Target, a bacterial BrnT family toxin: MVYTKNKSFSFEWDNLKSEKNLKKHGVSFELAMTVFDDPWAWITTDEKHSTVTEVREWIVGLSDNGVLVVVFTKRLHGKVYRIISARAASRRERRIYEDFKKLSF

Starting nanobody (VHH): QVQLVESGGGLVQPGGSLRLSCAASGFSFSFSSNYIVGWFRQAPGQGLEAVAAISIIGGGTYYADSVKGRFTISRDNSKNTLYLQMNSLRAEDTAVYYCAALKVIGPDDFRVLYYWGQGTLVTVSS

Here is the predicted structure of the unmutated complex.
Amino acid sequence: MVYTKNKSFSFEWDNLKSEKNLKKHGVSFELAMTVFDDPWAWITTDEKHSTVTEVREWIVGLSDNGVLVVVFTKRLHGKVYRIISARAASRRERRIYEDFKKLSF
Amino acid sequence: QVQLVESGGGLVQPGGSLRLSCAASGFSFSFSSNYIVGWFRQAPGQGLEAVAAISIIGGGTYYADSVKGRFTISRDNSKNTLYLQMNSLRAEDTAVYYCAALKVIGPDDFRVLYYWGQGTLVTVSS
């Protein structure tokens, strides 16, 4: 499945994985896309689950329905974002996200 | 190692304008999408206040309510430099302004790293 959110980049994902993710985590990849509109979203590299040919990253940010953690990889020199998984942020992850906005660290 | 160096502060009359610059090294705005960069200020006897921030991914911006419509954050990736254009300055804008970069280290053991510049003084006075 390929979605174009804006002209700077587009999204893609495997439809079967999206269905499994919704069943497992209650989060659609359509919802996960909305995290990328959050000006306070933060990104970190998942070194443990990355390979030489596929660098996996986490984005944590506010979606249309709560703070999510979205695992993705960039393709085509950052023109395409492939969504791999998405879930609700844990209590600790939400606290880190909210502290960015308040500088409460 | 990450370094941030502010410049452009000074004395200005109310209603005036200043442009602050922050030269960054040790990371690249073009290639380091996992940073949030911004401006903070500390007035005499006050705590730190976030003034404006800009995310590298998506281009999202933040402005404190007290500066919305007067201040503009921007960046020049080719110069690795962050800017704060301050217009319609008021006495209450008097503060030391700091450039900062925020990076999250994770995901296994989340930590937030803050990198700060030395600060540049802005004084708004008649």

The site runs from target F36 through a strand carrying W42, I43 and T44, and includes a hydrophobic surface around target W40, I96, F100 and L103. The binder's CDR2 sits by target P39 and W40, CDR1 reaches target I43 and F100, and CDR3 lies across the strand and a neighbouring helix. Numbering is sequential along each chain, not an antibody scheme.

All structures and effects on binding here are computed predictions, not measurements. Each trial makes its swaps on the baseline, meaning the best design so far.

Trial 1 is G60S+I105P, which appears to compromise predicted binding. Binder G60 only grazes target P39, as I105 does target T44, and the variant cannot be placed reliably. Losing a glycine and adding a proline both restrict the backbone, so loop shape may be the problem.

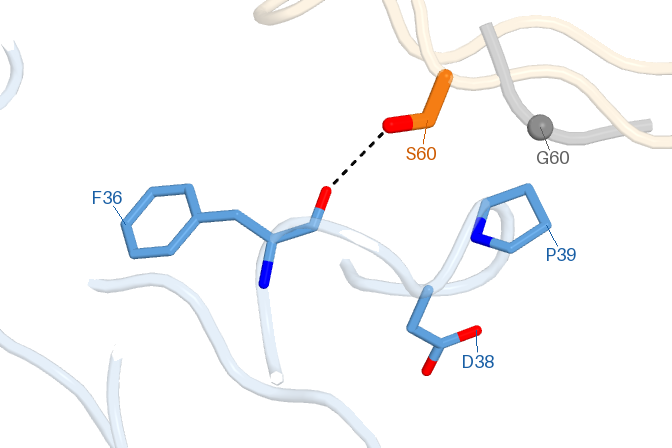
G60S near target F36, D38 and P39, with the old side chain gray, the new one orange and target residues blue. Dashes in these pictures mark polar contacts in a single prediction; the description keeps to bonds found in a majority of the models.

In trial 2, L102F+D109S pushes predicted binding upward and becomes the baseline. Binder L102 touches target F100, while the larger phenylalanine also reaches target L103. Position 109 only brushes target R92 either way. Over in CDR2, S55 and G58 gain hydrogen bonds to the backbone of target F36. Better hydrophobic filling is plausible, but neither swap is tested alone.

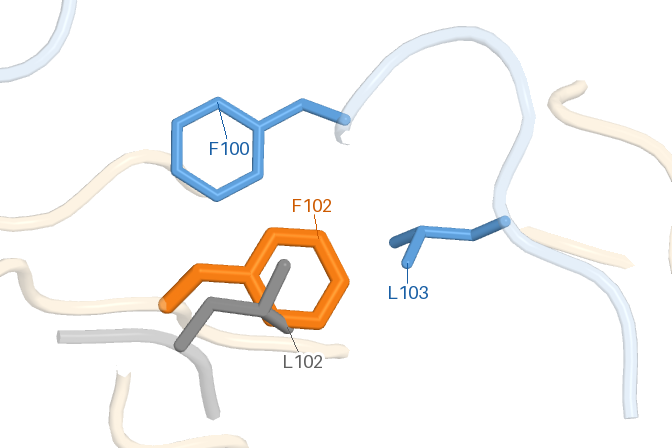
L102F beside target F100 and L103.

Against the baseline, trial 3's I57S+G60S likely loses heavily on predicted binding. Binder I57 nestles among target F9, F36, I43 and Y81, a greasy cluster that a small polar serine would fill poorly. That is an inference, since no dependable pose emerges and G60S also features in the first losing pair.

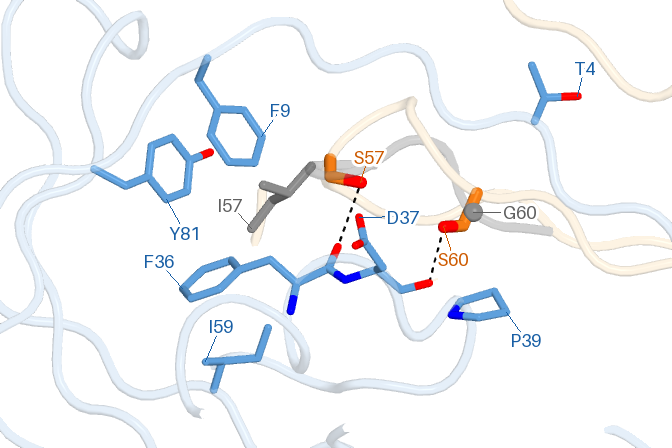
I57S+G60S with target F9, F36, D37, P39 and Y81.

Trial 4, F102Y+F110P: modelled binding deteriorates. Tyrosine at 102 keeps target F100 and trades target L103 for F105. Binder F110 lies against target W42, R92, E93 and I96, of which proline retains only I96. Those lost contacts need not be the cause: proline may distort CDR3, or the new hydroxyl may suit its nonpolar surroundings badly.

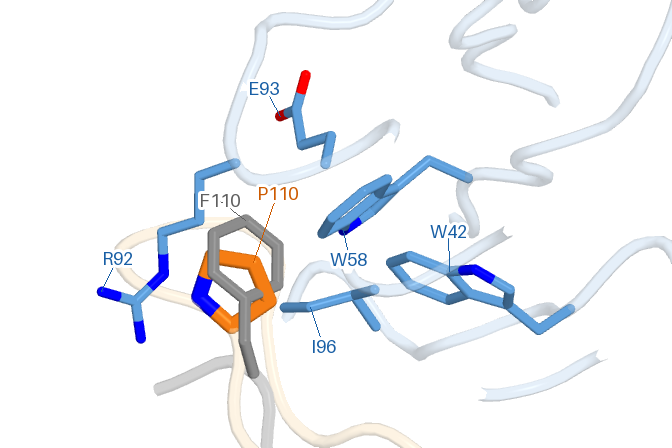
F110P among target W42, W58, R92, E93 and I96.

Trial 5 brings S55T+G59L, which appears to weaken binding in the model. Binder S55 hydrogen-bonds to the backbone of target F36. Threonine doesn't, despite its hydroxyl, and binder G58 loses its bond there too. L59 picks up target F9, but binder I57 lets go of it. This turn seems to have little room for bulk.

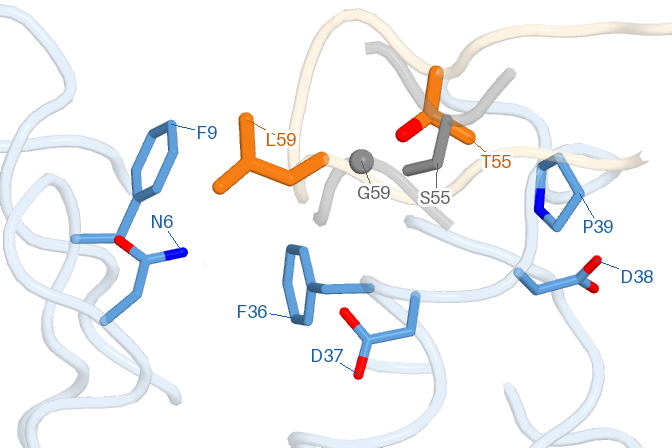
S55T+G59L near target F9, F36, D37 and P39.

In trial 6, I36T+V112R moves predicted binding up, and both swaps carry forward. Threonine keeps isoleucine's contacts with target W40 and F100 and adds a hydrogen bond to the backbone of target A41. Where valine touched target F100, R112 lies along target I96 and forms a salt bridge with target D99. Each swap supplies a polar partner while still offering carbon for packing, so either could be responsible.

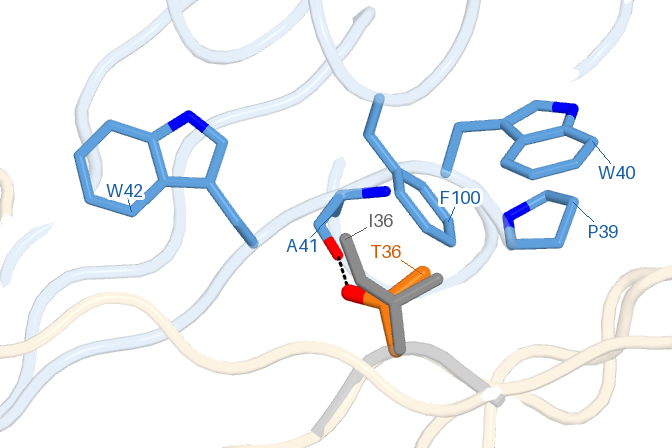
I36T with target W40, A41, W42 and F100.

Against this baseline, trial 7's S55I+D108N is expected to lose a great deal of binding. Isoleucine has no hydroxyl for the backbone of target F36, and neutral asparagine gives up D108's salt bridge with target K48. The pose shifts as well, costing binder N34 and T36 their hydrogen bonds, so the damage seems to spread beyond the swapped positions.

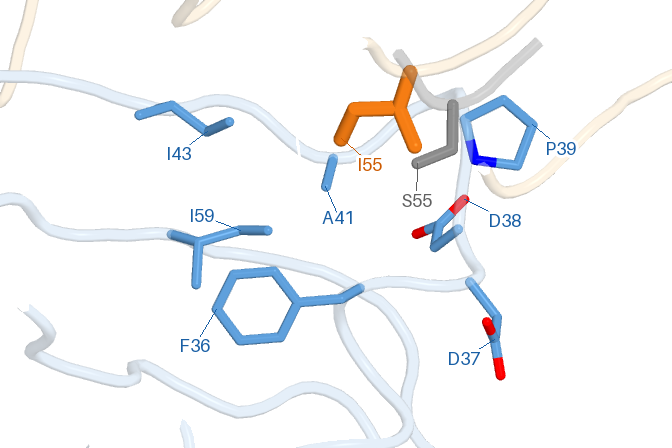
S55I beside target F36, D37, D38 and P39.

Trial 8, G60H+G106A: computed binding deteriorates sharply. H60 gains a hydrogen bond to target D37, but A106 loses glycine's backbone bond to target T44, and binder S55 and G58 both lose theirs to target F36. One new side-chain bond apparently cannot make up for disturbing the close fit of two loops.

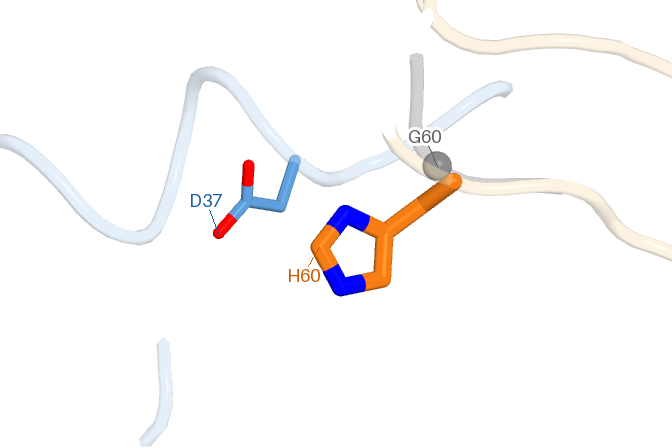
G60H next to target D37.

Trial 9 is G58R+S109L, which appears to compromise predicted binding severely. Both original residues bond through their backbones, G58 to target F36 and S109 to target R92. The variant has no trustworthy pose to inspect, though arginine could well crowd a spot where glycine lets the two chains meet.

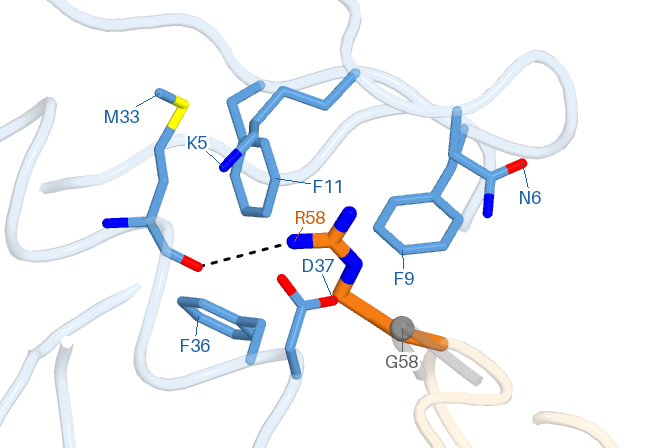
G58R near target F9, M33, F36 and D37.

In trial 10, T36R+G58D pushes modelled binding far downward, and the binder's placement becomes uncertain. Arginine is probably too long for threonine's niche between target W40, A41 and F100. Aspartate at 58 would add both a side chain and a negative charge near target D37. Either might be enough.

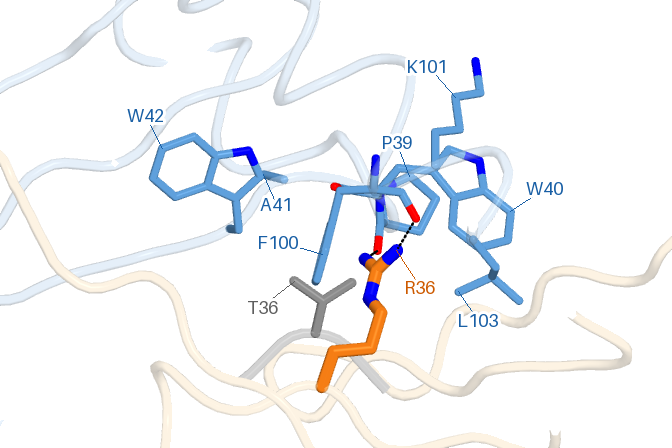
T36R among target W40, A41, W42 and F100.

Against the baseline, trial 11's N34D+G106I likely loses on predicted binding. D34 still touches target I43, but drops asparagine's hydrogen bond to target T45 and sits close to the like-charged target E57. I106 loses the backbone bond to target T44, as alanine did. Repulsion and a poorer fit along the strand may both contribute.

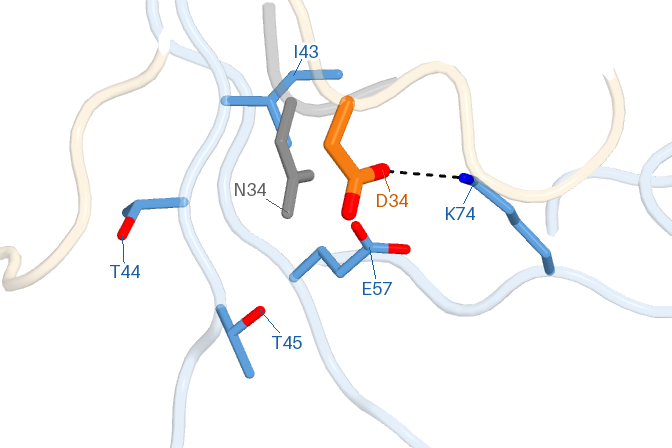
N34D with target I43, T45 and E57.

Trial 12, I54V+Y114S: expected binding falls steeply. Position 54 hardly meets target P39 with either side chain. Binder Y114, however, covers target F100 and L103, where serine makes no lasting contact, and binder T36 and F40 also come away from target F100. Uncovering that hydrophobic patch looks the likelier cause.

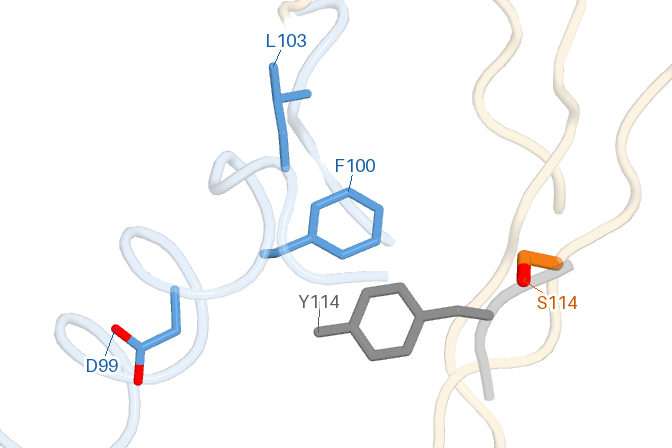
Y114S beside target D99, F100 and L103.

Trial 13 brings S33I+P107M, which appears to reduce computed binding. I33 makes fuller contact than serine, reaching target I43, F72 and K74. M107 keeps target D46 and W58 while moving from target T44 to T45. Meanwhile binder N34 loses its bond to target T45, and binder T36 and F40 lose target F100. The added packing may come at the expense of the fit elsewhere.

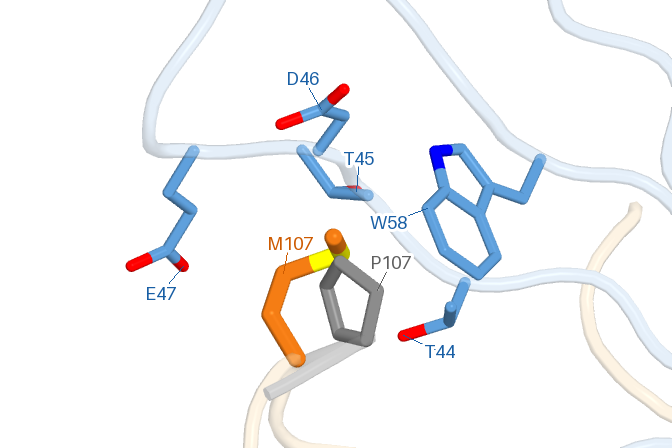
P107M near target T44, T45, D46 and W58.

In trial 14, P107V+F110R basically moves predicted binding nowhere, so the baseline stays. Valine retains proline's contacts with target D46 and W58. Arginine merely skims target R92, giving up the ring's packing against target W42, W58, E93 and I96. The contacts don't explain the tie, but it suggests that trial 4's loss involves more than removing the F110 ring.

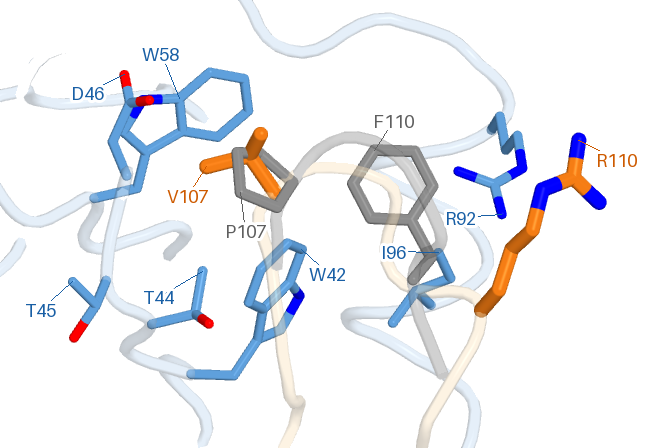
P107V+F110R with target W42, D46, W58, R92 and I96.

Against the baseline, trial 15's S33K+G58Q likely loses by a wide margin on modelled binding, with no reliable pose. Lysine would bring positive charge near target K74, and glutamine replaces the glycine bonded to target F36. Positive, negative and neutral replacements at 58 have now all accompanied large losses. That points to size or backbone shape, although each came with a second swap.

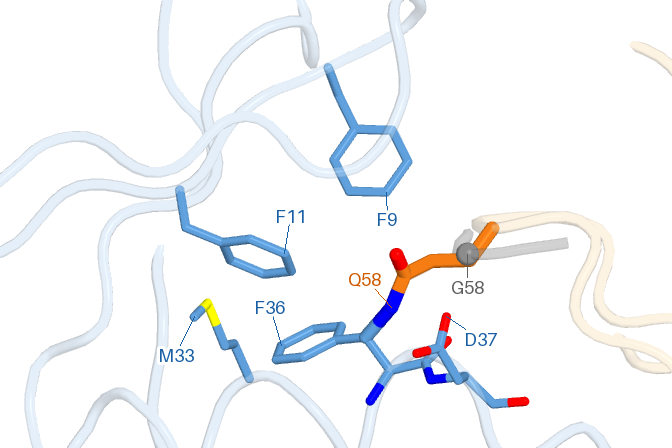
G58Q beside target F9, M33, F36 and D37.

Trial 16, R112Y+Y114L: predicted binding holds about steady, and neither swap is kept. Y112 replaces the salt bridge to target D99 with a hydrogen bond and packing. L114 covers target F100 and L103 as tyrosine did, which suggests that this position needs hydrophobic bulk more than a ring.

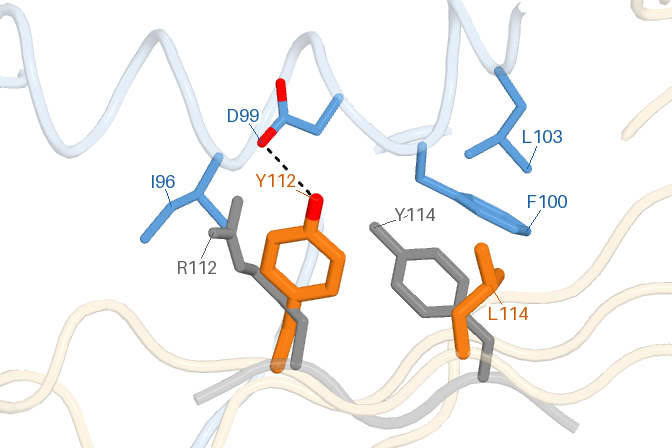
R112Y+Y114L with target I96, D99, F100 and L103.

Trial 17 is T61V+F102I, which appears to cut predicted binding drastically. Position 61 stays at the fringe of target P39. Binder F102 spans target W42 and F100, whereas isoleucine reaches only F100. Binder T36 also loses target W40, and binder F40 loses target F100. The flat ring may support the surrounding packing in a way a branched side chain can't.

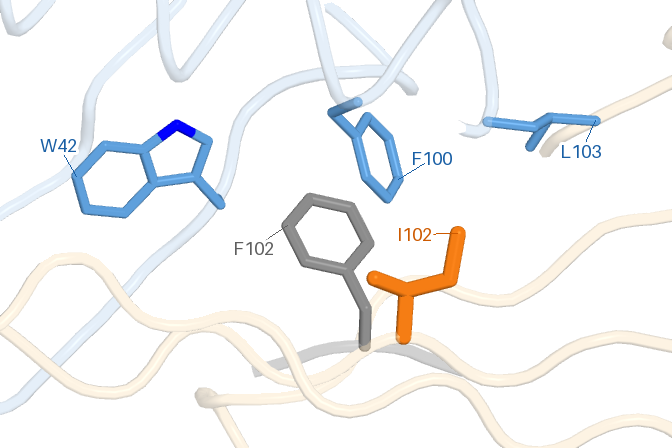
F102I near target W42, F100 and L103.

In trial 18, I56L+Y114L pushes computed binding upward and becomes the baseline. Position 56 has no persistent target contact before or after. L114 keeps target F100 and exchanges target L103 for F105, which binder F102 and R112 now touch too. Closer packing around the target's tail may explain the gain. Still, Y114L only tied when paired with R112Y, so keeping the arginine or an indirect effect of L56 may matter.

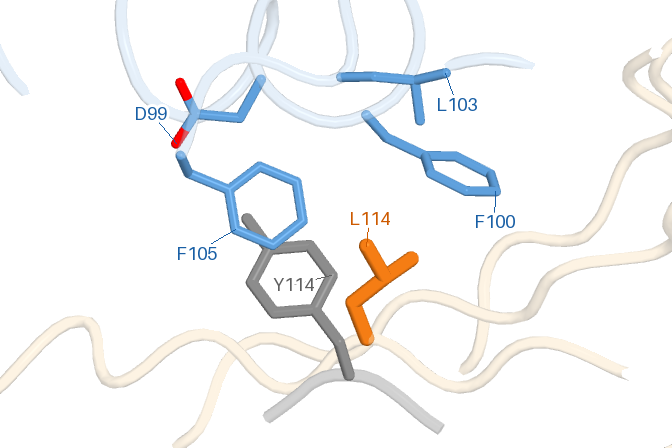
Y114L among target D99, F100, L103 and F105.

Against that baseline, trial 19's S55I+I57M is predicted to bind far more weakly, and the model cannot settle on a pose. S55I again removes the hydroxyl that bonds to target F36. Methionine is hydrophobic, but longer and floppier than isoleucine, and may fit less well among target F9, F36, I43 and Y81. Its share of the loss is unknown.

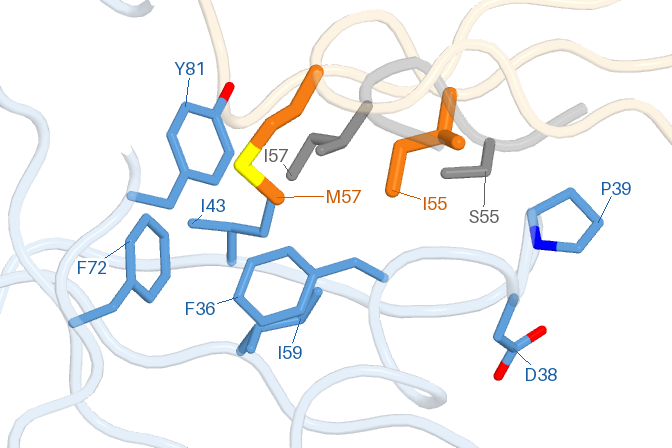
S55I+I57M with target F36, P39, I43 and Y81.

The best design overall carries I36T+I56L+L102F+D109S+V112R+Y114L and is predicted to bind far better than the start: QVQLVESGGGLVQPGGSLRLSCAASGFSFSFSSNYTVGWFRQAPGQGLEAVAAISLIGGGTYYADSVKGRFTISRDNSKNTLYLQMNSLRAEDTAVYYCAAFKVIGPDSFRRLLYWGQGTLVTVSS

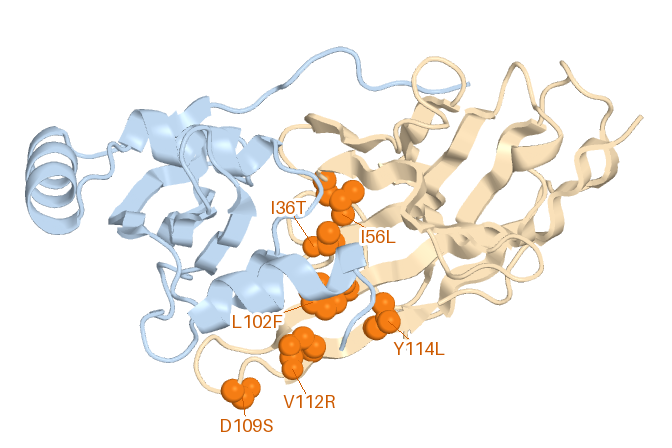
The whole final complex, with the target pale blue, the binder pale orange and side chains that differ from the start as orange spheres.

So what does this target want? The predictions favor hydrophobic cover over target W40, F100, L103 and F105. That means phenylalanine at binder 102 and a sizeable nonpolar residue such as leucine at 114, backed by framework F40, L48 and W116. Around that patch they favor matched polar groups: a compact threonine at 36 for the backbone of target A41, and arginine at 112 for target D99. The swaps all came in pairs, so these individual preferences remain inferences.

They also favor keeping the loops close to the target's backbone. In CDR2, small S55 and G58 bond to target F36 while I57 fills the adjacent hydrophobic cluster. Binder G106 bonds to target T44, neutral N34 to target T45 and E57, and acidic D108 pairs with target K48. Binder 107 and 110 look more tolerant, given the tie with valine and arginine there.

The changes to avoid, going by the predictions, are extra bulk at binder 55, any side chain at 58, 60 or 106, small polar residues at 57 or 114, and negative charge at 34. New side-chain contacts do not appear to pay when they cost the hydrogen bonds to target F36 or T44.